Scientist: The target is UPF0102 protein DCL49_03865, from unclassified Candidatus Omnitrophota: MSRYKIDLGKSSESMAAGYLEKNGYKILECNYKSRFGEIDIIATDKRTMCFVEVKSRSSCGHGLPKEAVDRHKQHKISQSALSYIKERQLMNQSCRFDVLSVLKDTNKQSQFELIKNAFELECNYSY

The starting design is a 64-residue minibinder: DEETEEFLELIEEVAKERVKSAKGKKERVRQLSELDAFIKIAGIEGNPRAKKVRKKLKKLKKRR

The predicted pose of the binder on its target:
């Protein structure tokens, strides 16, 4: 009798990576760590390198996470992104900071909201 | 502080490489403007060293 192998449940980051791939992103790395902090997902969208912050919530009657990434975290993510660029010798590639919100729902399909160029929304209101 | 100084040193280091490798002024301006955006996103515009780095980036964008 063979045991049926069951795929483990997906984390928010795993679901986020799958969503990004479905939307044309190519995943480069997950959980990149630098001396400054961490980046959840690093991917490309066409010719642009995207540093993606994943935000998730369990469904409790609230909608998708709407809060922007706070300034302290934006600071650490931007520092880590530059470290990645230097470390991987990607000095000339265009870069962008994206936020992917994930709402997990045990009884329904998870919901996603991808905000491209999300960090600049807080800095200058142009987009 | 030490983290801010390290970040700004990294910005300058990447800027040097981008100036060296950029193909033409338009590309140089785009790539250096991106580094300026990193400084803004990091929220350190008021730091005296950051102000100096931003001035340096501006001069590099204007060179022919």
């Amino acid at each position: 009798m063979s045991r049926y192998k069951i795929d483990l449940g997906k984390s928010s980051e795993s679901m986020a990576a799958g969503y990004l791939e479905k939307n044309g992103y190519k995943i480069l790395e997950c959980n990149y760590k630098s001396r400054f902090g961490e980046i959840d997902i690093i991917a490309t969208d066409k010719r642009t390198m995207c540093f993606v912050e994943v935000k998730s919530r369990s469904s409790c009657g609230h909608g998708l996470p709407k809060e922007a990434v706070d300034r302290h975290k934006q600071h650490k993510i931007s520092q880590s992104a530059l470290s990645y660029i230097k470390e991987r010798q990607l000095m000339n590639q265009s870069c962008r900071f994206d936020v992917l919100s994930v709402l997990k729902d045990t009884n329904k399909q998870s919901q996603f909201e991808l905000i491209k160029n999300a960090f600049e929304l807080e800095c200058n209101y142009s987009y | 502080d030490e983290e801010t100084e390290e970040f700004l040193e990294l910005i300058e280091e990447v800027a040097k490489e981008r100036v060296k490798s950029a193909k033409g002024k338009k590309e140089r301006v785009r790539q250096l403007s991106e580094l300026d955006a990193f400084i803004k996103i990091a929220g350190i515009e008021g730091n005296p060293r950051a102000k100096k780095v931003r001035k340096k980036l501006k001069k590099l964008k204007k060179r022919r």

Where do they meet?

Colleague: Binder helix 1 runs across target Phe36, Leu82, Lys86 and Met91. Helix 2 meets target Ser94, Cys95, Phe97 and Phe119. These complexes are models, and every outcome is predicted from them rather than measured.

Scientist: What do E34D and L35F, in helix 2, do in the first round?

Colleague: They rank far worse than the start. Binder Glu34 originally hydrogen-bonds to the target's Cys95 backbone, while Leu35 grazes target Leu82. The variant cannot be placed reliably, so an aspartate falling short or a phenylalanine crowding the interface are only possibilities.

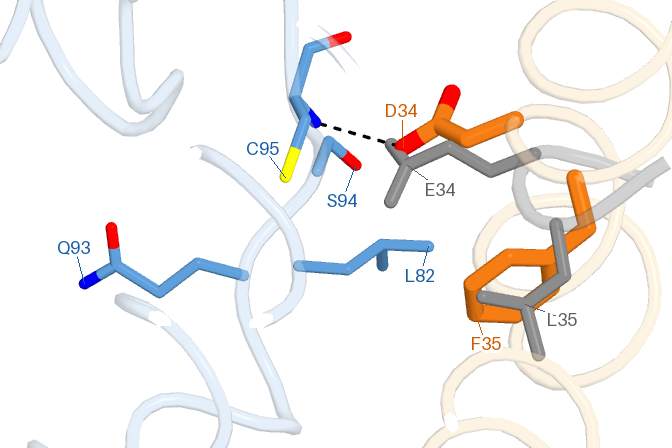
E34D and L35F, with old side chains gray, new ones orange, and target Leu82, Ser94 and Cys95 blue. Here and below, any dashes link polar atoms that lie close in one sampled model; some don't hold up in repeat predictions, and the text doesn't count them.

Scientist: And F38L with K40L, on the same helix?

Colleague: Predicted binding is greatly reduced, again without a dependable pose. Binder Phe38 normally nestles among target Ala81, Leu82, Cys95 and Phe97, whereas binder Lys40 is peripheral. Losing the ring is the likelier cause, though neither substitution is isolated.

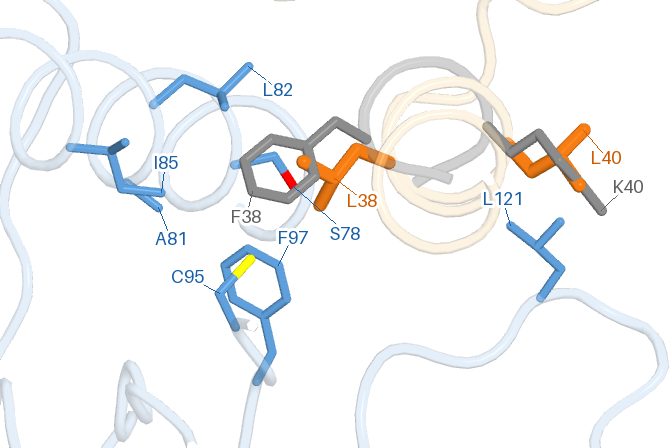
F38L and K40L, with target Ala81, Leu82, Cys95 and Phe97.

Scientist: What about E13D in helix 1 and Q31R in helix 2?

Colleague: Predicted binding is essentially unchanged. The shorter acid keeps the salt bridge to target Lys86, and arginine, like glutamine, hydrogen-bonds to target Asn92. The start remains the running best.

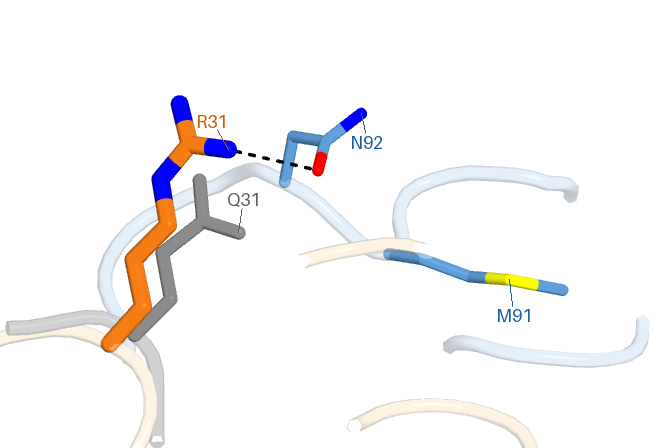
Q31R, with target Met91 and Asn92.

Scientist: How do V14I and E17S fare in helix 1?

Colleague: They rank better and become the running best. Binder residue 14, now larger, trades target Leu82 for Ile85 while retaining Met91. The serine also stays against Met91 and adds a hydrogen bond to target Asn92. Either substitution could contribute.

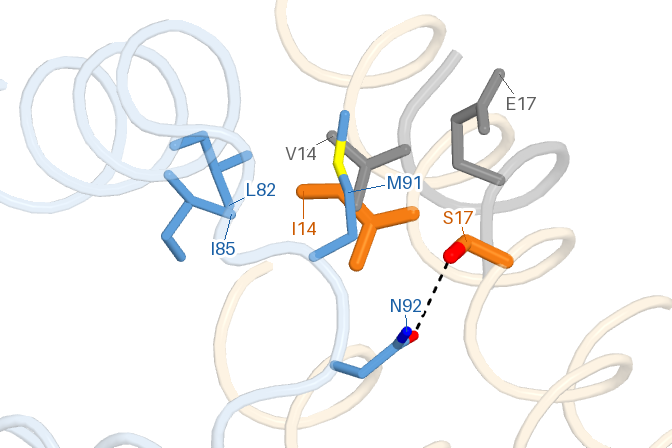
V14I and E17S, with target Leu82, Ile85, Met91 and Asn92.

Scientist: And E3L with L10I, earlier in that helix?

Colleague: They score about level with the running best and are set aside. Binder residue 3 gives up its salt bridge to target Lys76 and lies against Arg35 and Phe36. The isoleucine adds target Phe36 to Leu82 and Lys86. Gains and losses may cancel.

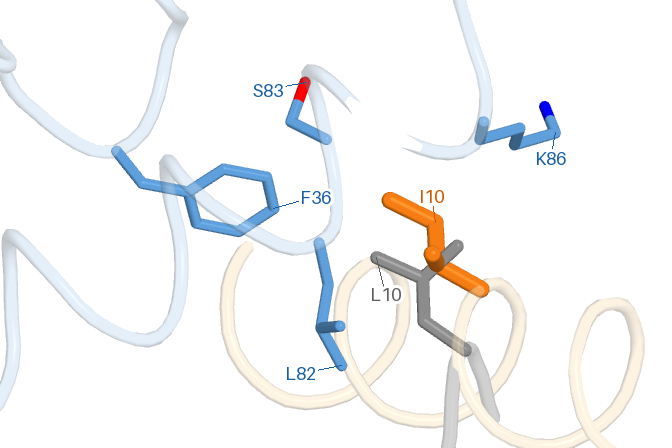
L10I, with target Phe36, Leu82, Ser83 and Lys86.

Scientist: Suppose L10I comes with I41L, in helix 2?

Colleague: That ranks worse. Binder residue 10 gains target Phe36 and Ser83, while residue 41 exchanges target Gln74 for Ser78 and Leu121. Elsewhere, binder Ile14 loses target Ile85, so the new contacts may come at the expense of overall fit.

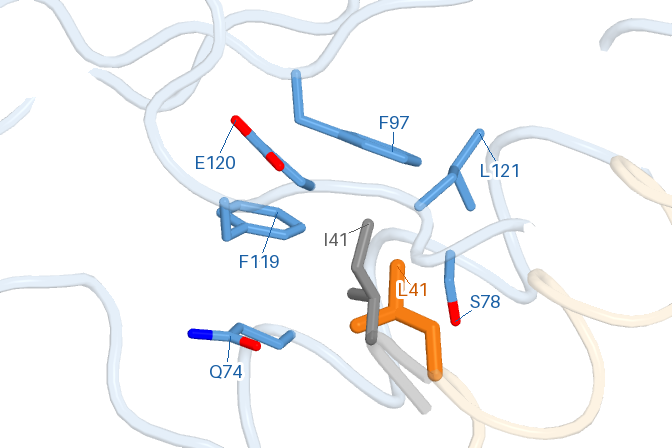
I41L, with target Gln74, Ser78, Phe97, Phe119 and Leu121.

Scientist: And R30Y with I41L, both in helix 2?

Colleague: The pair scores below the running best. Tyrosine loses the arginine's hydrogen bond to target Ser94. Leucine keeps the isoleucine's partners and adds target Ser78, but binder Phe38 loses target Ala81. Perhaps leucine's different branching disturbs nearby packing.

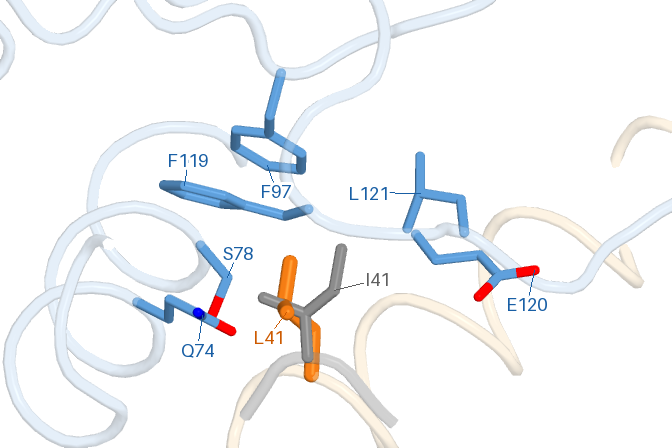
I41L, with target Gln74, Ser78, Phe97 and Phe119.

Scientist: What happens with R18A, in helix 1, and I41V?

Colleague: Predicted binding stays about the same, so neither is kept. Alanine gives up hydrogen bonds to the target backbone at Met91 and Gln93. Valine retains target Phe119 and swaps Gln74 and Phe97 for Ser78 and Leu121. The binder shifts, which may compensate.

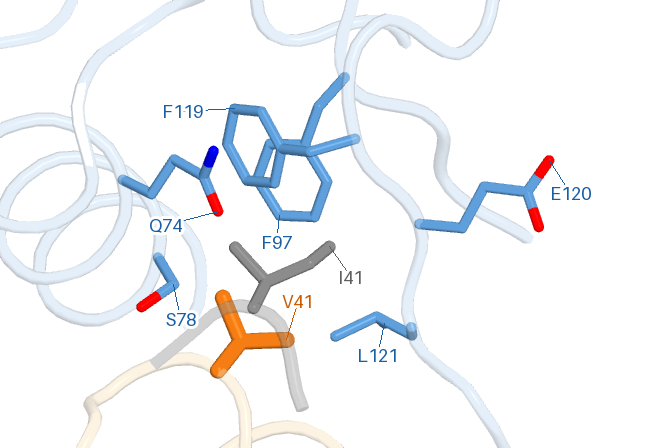
I41V, with target Ser78, Phe97, Phe119 and Leu121.

Scientist: And I14V with I41A?

Colleague: Together they are expected to hurt. Binder residue 14 loses target Ile85, and residue 41 keeps only target Phe119. Both side chains shrink, probably leaving hydrophobic surface less well covered.

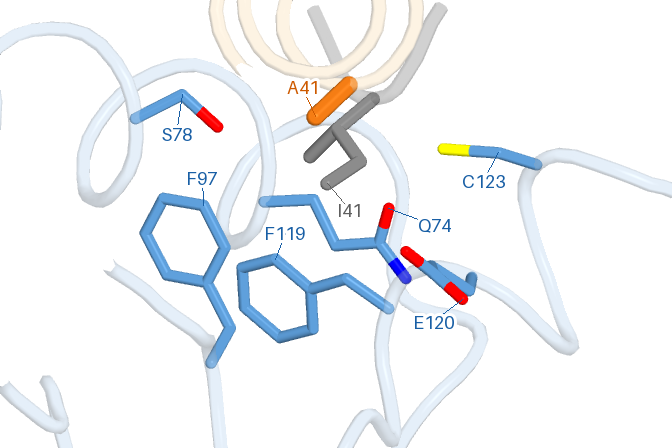
I41A, with target Gln74, Phe97 and Phe119.

Scientist: What about E3D and E34I, one in each helix?

Colleague: They rank far worse, with no trustworthy placement. In the running best, binder Glu3 pairs with target Lys76, and binder Glu34 with the target's Cys95 backbone. An isoleucine side chain cannot make that hydrogen bond. Both rounds replacing Glu34 lose the pose, which implicates it without isolating it.

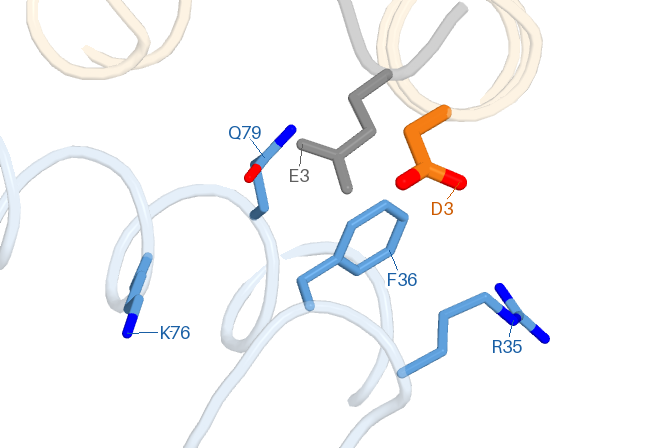
E3D, with target Arg35, Phe36, Lys76 and Gln79.

Scientist: And E3L with I11V, in helix 1?

Colleague: Predicted binding is greatly improved, making this the running best. Leucine stays against target Phe36 without the Lys76 salt bridge, and valine retains target Leu82. Binder Phe7, Leu10 and Glu34 gain packing against target Phe36, Ser83 and Cys95, respectively, although binder Ala42 loses a backbone hydrogen bond to target His75. E3L with L10I makes little difference, so the smaller valine may help the helix settle, alone or together with the leucine.

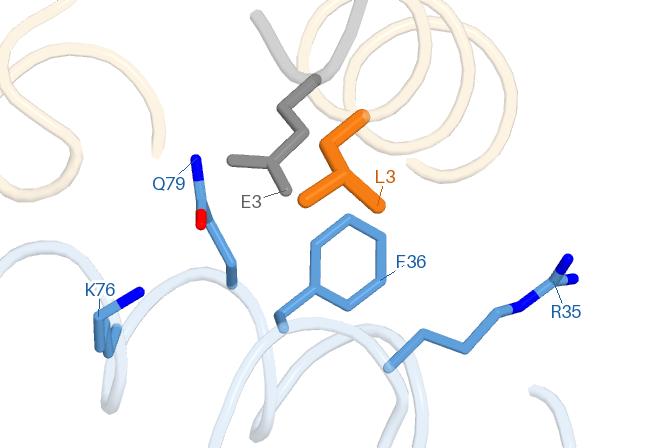
E3L, with target Arg35, Phe36 and Lys76.

Scientist: How does E6D, in helix 1, do with I41L?

Colleague: The combination is computed to be unfavorable. Aspartate preserves the salt bridge to target Arg35, but leucine loses Gln74 and Leu121, both target partners of binder Ile41 in the running best. Every pairing with I41L ranks worse, suggesting that shape matters here.

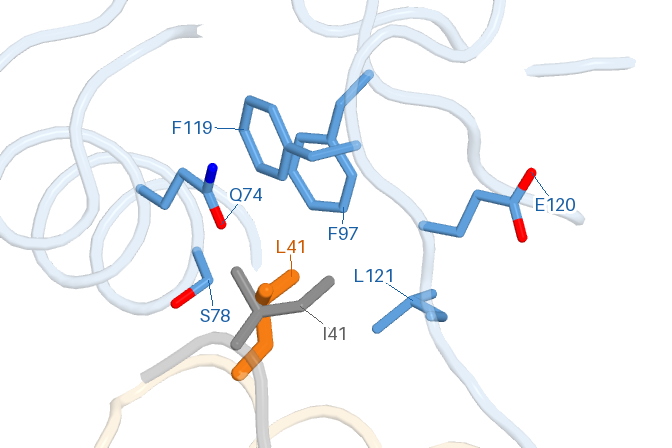
I41L, with target Gln74, Phe97, Phe119 and Leu121.

Scientist: And R30Y with the loop substitution I44V?

Colleague: They rank about the same and are not carried forward. Tyrosine again forfeits the hydrogen bond to target Ser94. Binder residue 44, previously without a stable partner, merely brushes target Gln79. That hydrogen bond seems dispensable here.

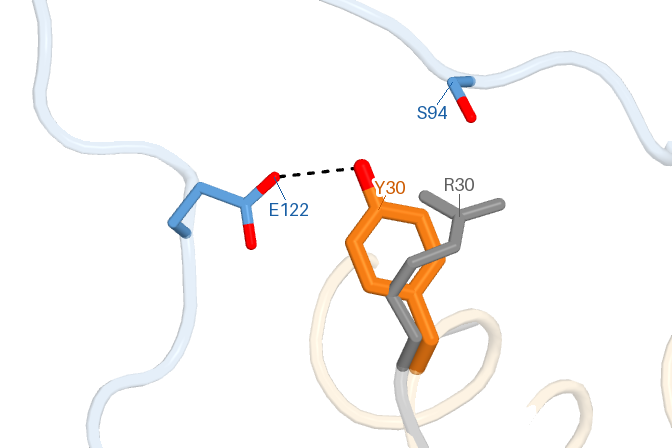
R30Y, with target Ser94 and Glu122.

Scientist: What do L3S and L10K do in helix 1?

Colleague: They score far below the running best, and the binder sits differently. Serine loses target Phe36. Lysine touches only target Met91, whereas the leucine it replaces covers Phe36, Leu82, Ser83 and Lys86. Polar replacements probably undo the hydrophobic packing, and target Lys86 may repel the new charge.

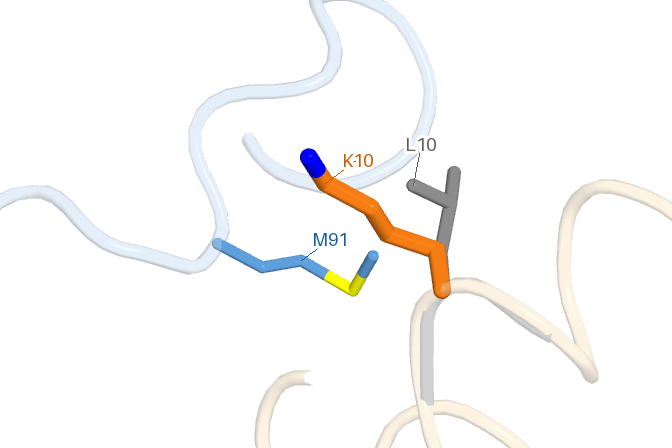
L10K, with target Met91 and the old binder laid onto the new pose.

Scientist: And L35D with D36N, in helix 2?

Colleague: Predicted binding is sharply reduced. Binder residue 35 loses target Leu82, while residue 36 has no lasting contact either way. Hydrogen bonds from binder Arg18 to target Gln93 and binder Ser21 to target Asn92 also disappear. Putting a charge beside a hydrophobic patch is the likelier problem.

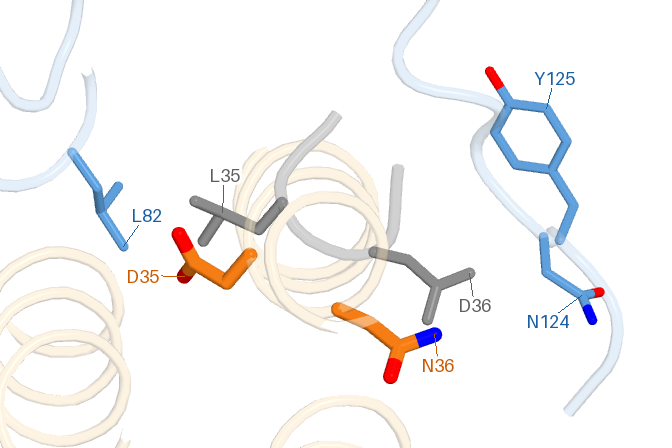
L35D and D36N, with target Leu82, Asn124 and Tyr125.

Scientist: What about E6F with I41R?

Colleague: They rank far worse. Phenylalanine lies against target Arg35 and Phe36 but cannot keep the salt bridge. Arginine forms one with target Glu120, yet retains only Phe97 of the isoleucine's partners. The new ion pair apparently cannot repay those losses.

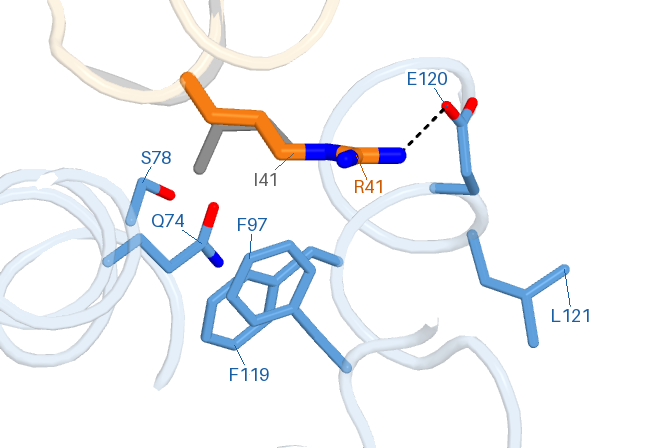
I41R, with target Phe97, Phe119, Glu120 and Leu121.

Scientist: Which design is best overall?

Colleague: The one carrying E3L, I11V, V14I and E17S, which ranks far better than the start and has a confidently predicted interface: DELTEEFLELVEEIAKSRVKSAKGKKERVRQLSELDAFIKIAGIEGNPRAKKVRKKLKKLKKRR

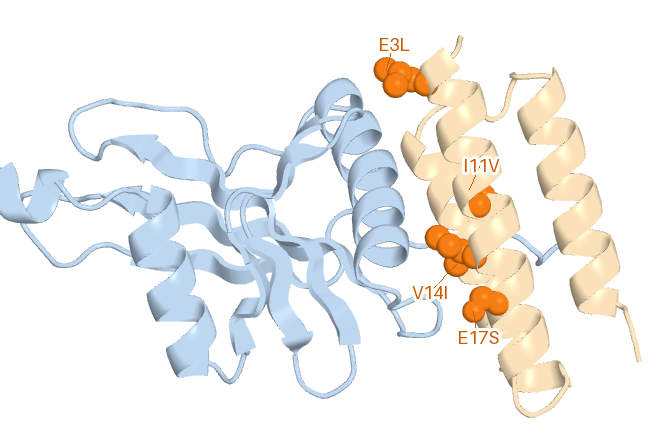
The whole final complex, with the target pale blue, the binder pale orange, and side chains that differ from the start as orange spheres.

Scientist: So what does this target want from a binder?

Colleague: The predictions favor a hydrophobic face on helix 1, with binder Leu3, Phe7, Leu10, Val11 and Ile14 covering target Phe36, Leu82, Ile85 and Met91. On helix 2, they favor Leu35 against target Leu82, an aromatic ring at 38 reaching target Phe97, and a beta-branched residue at 41 against target Phe119. Isoleucine serves there, and valine appears tolerated.

Around that core, they favor binder Glu34 reaching the target's Cys95 backbone, acids at binder positions 6 and 13 facing target Arg35 and Lys86, and binder Ser17 hydrogen-bonding to target Asn92. They argue against replacing binder Glu34, shrinking Phe38, putting charges at 10 or 35, or using leucine, alanine or arginine at 41. Because the substitutions come in pairs, each single-position preference remains an inference.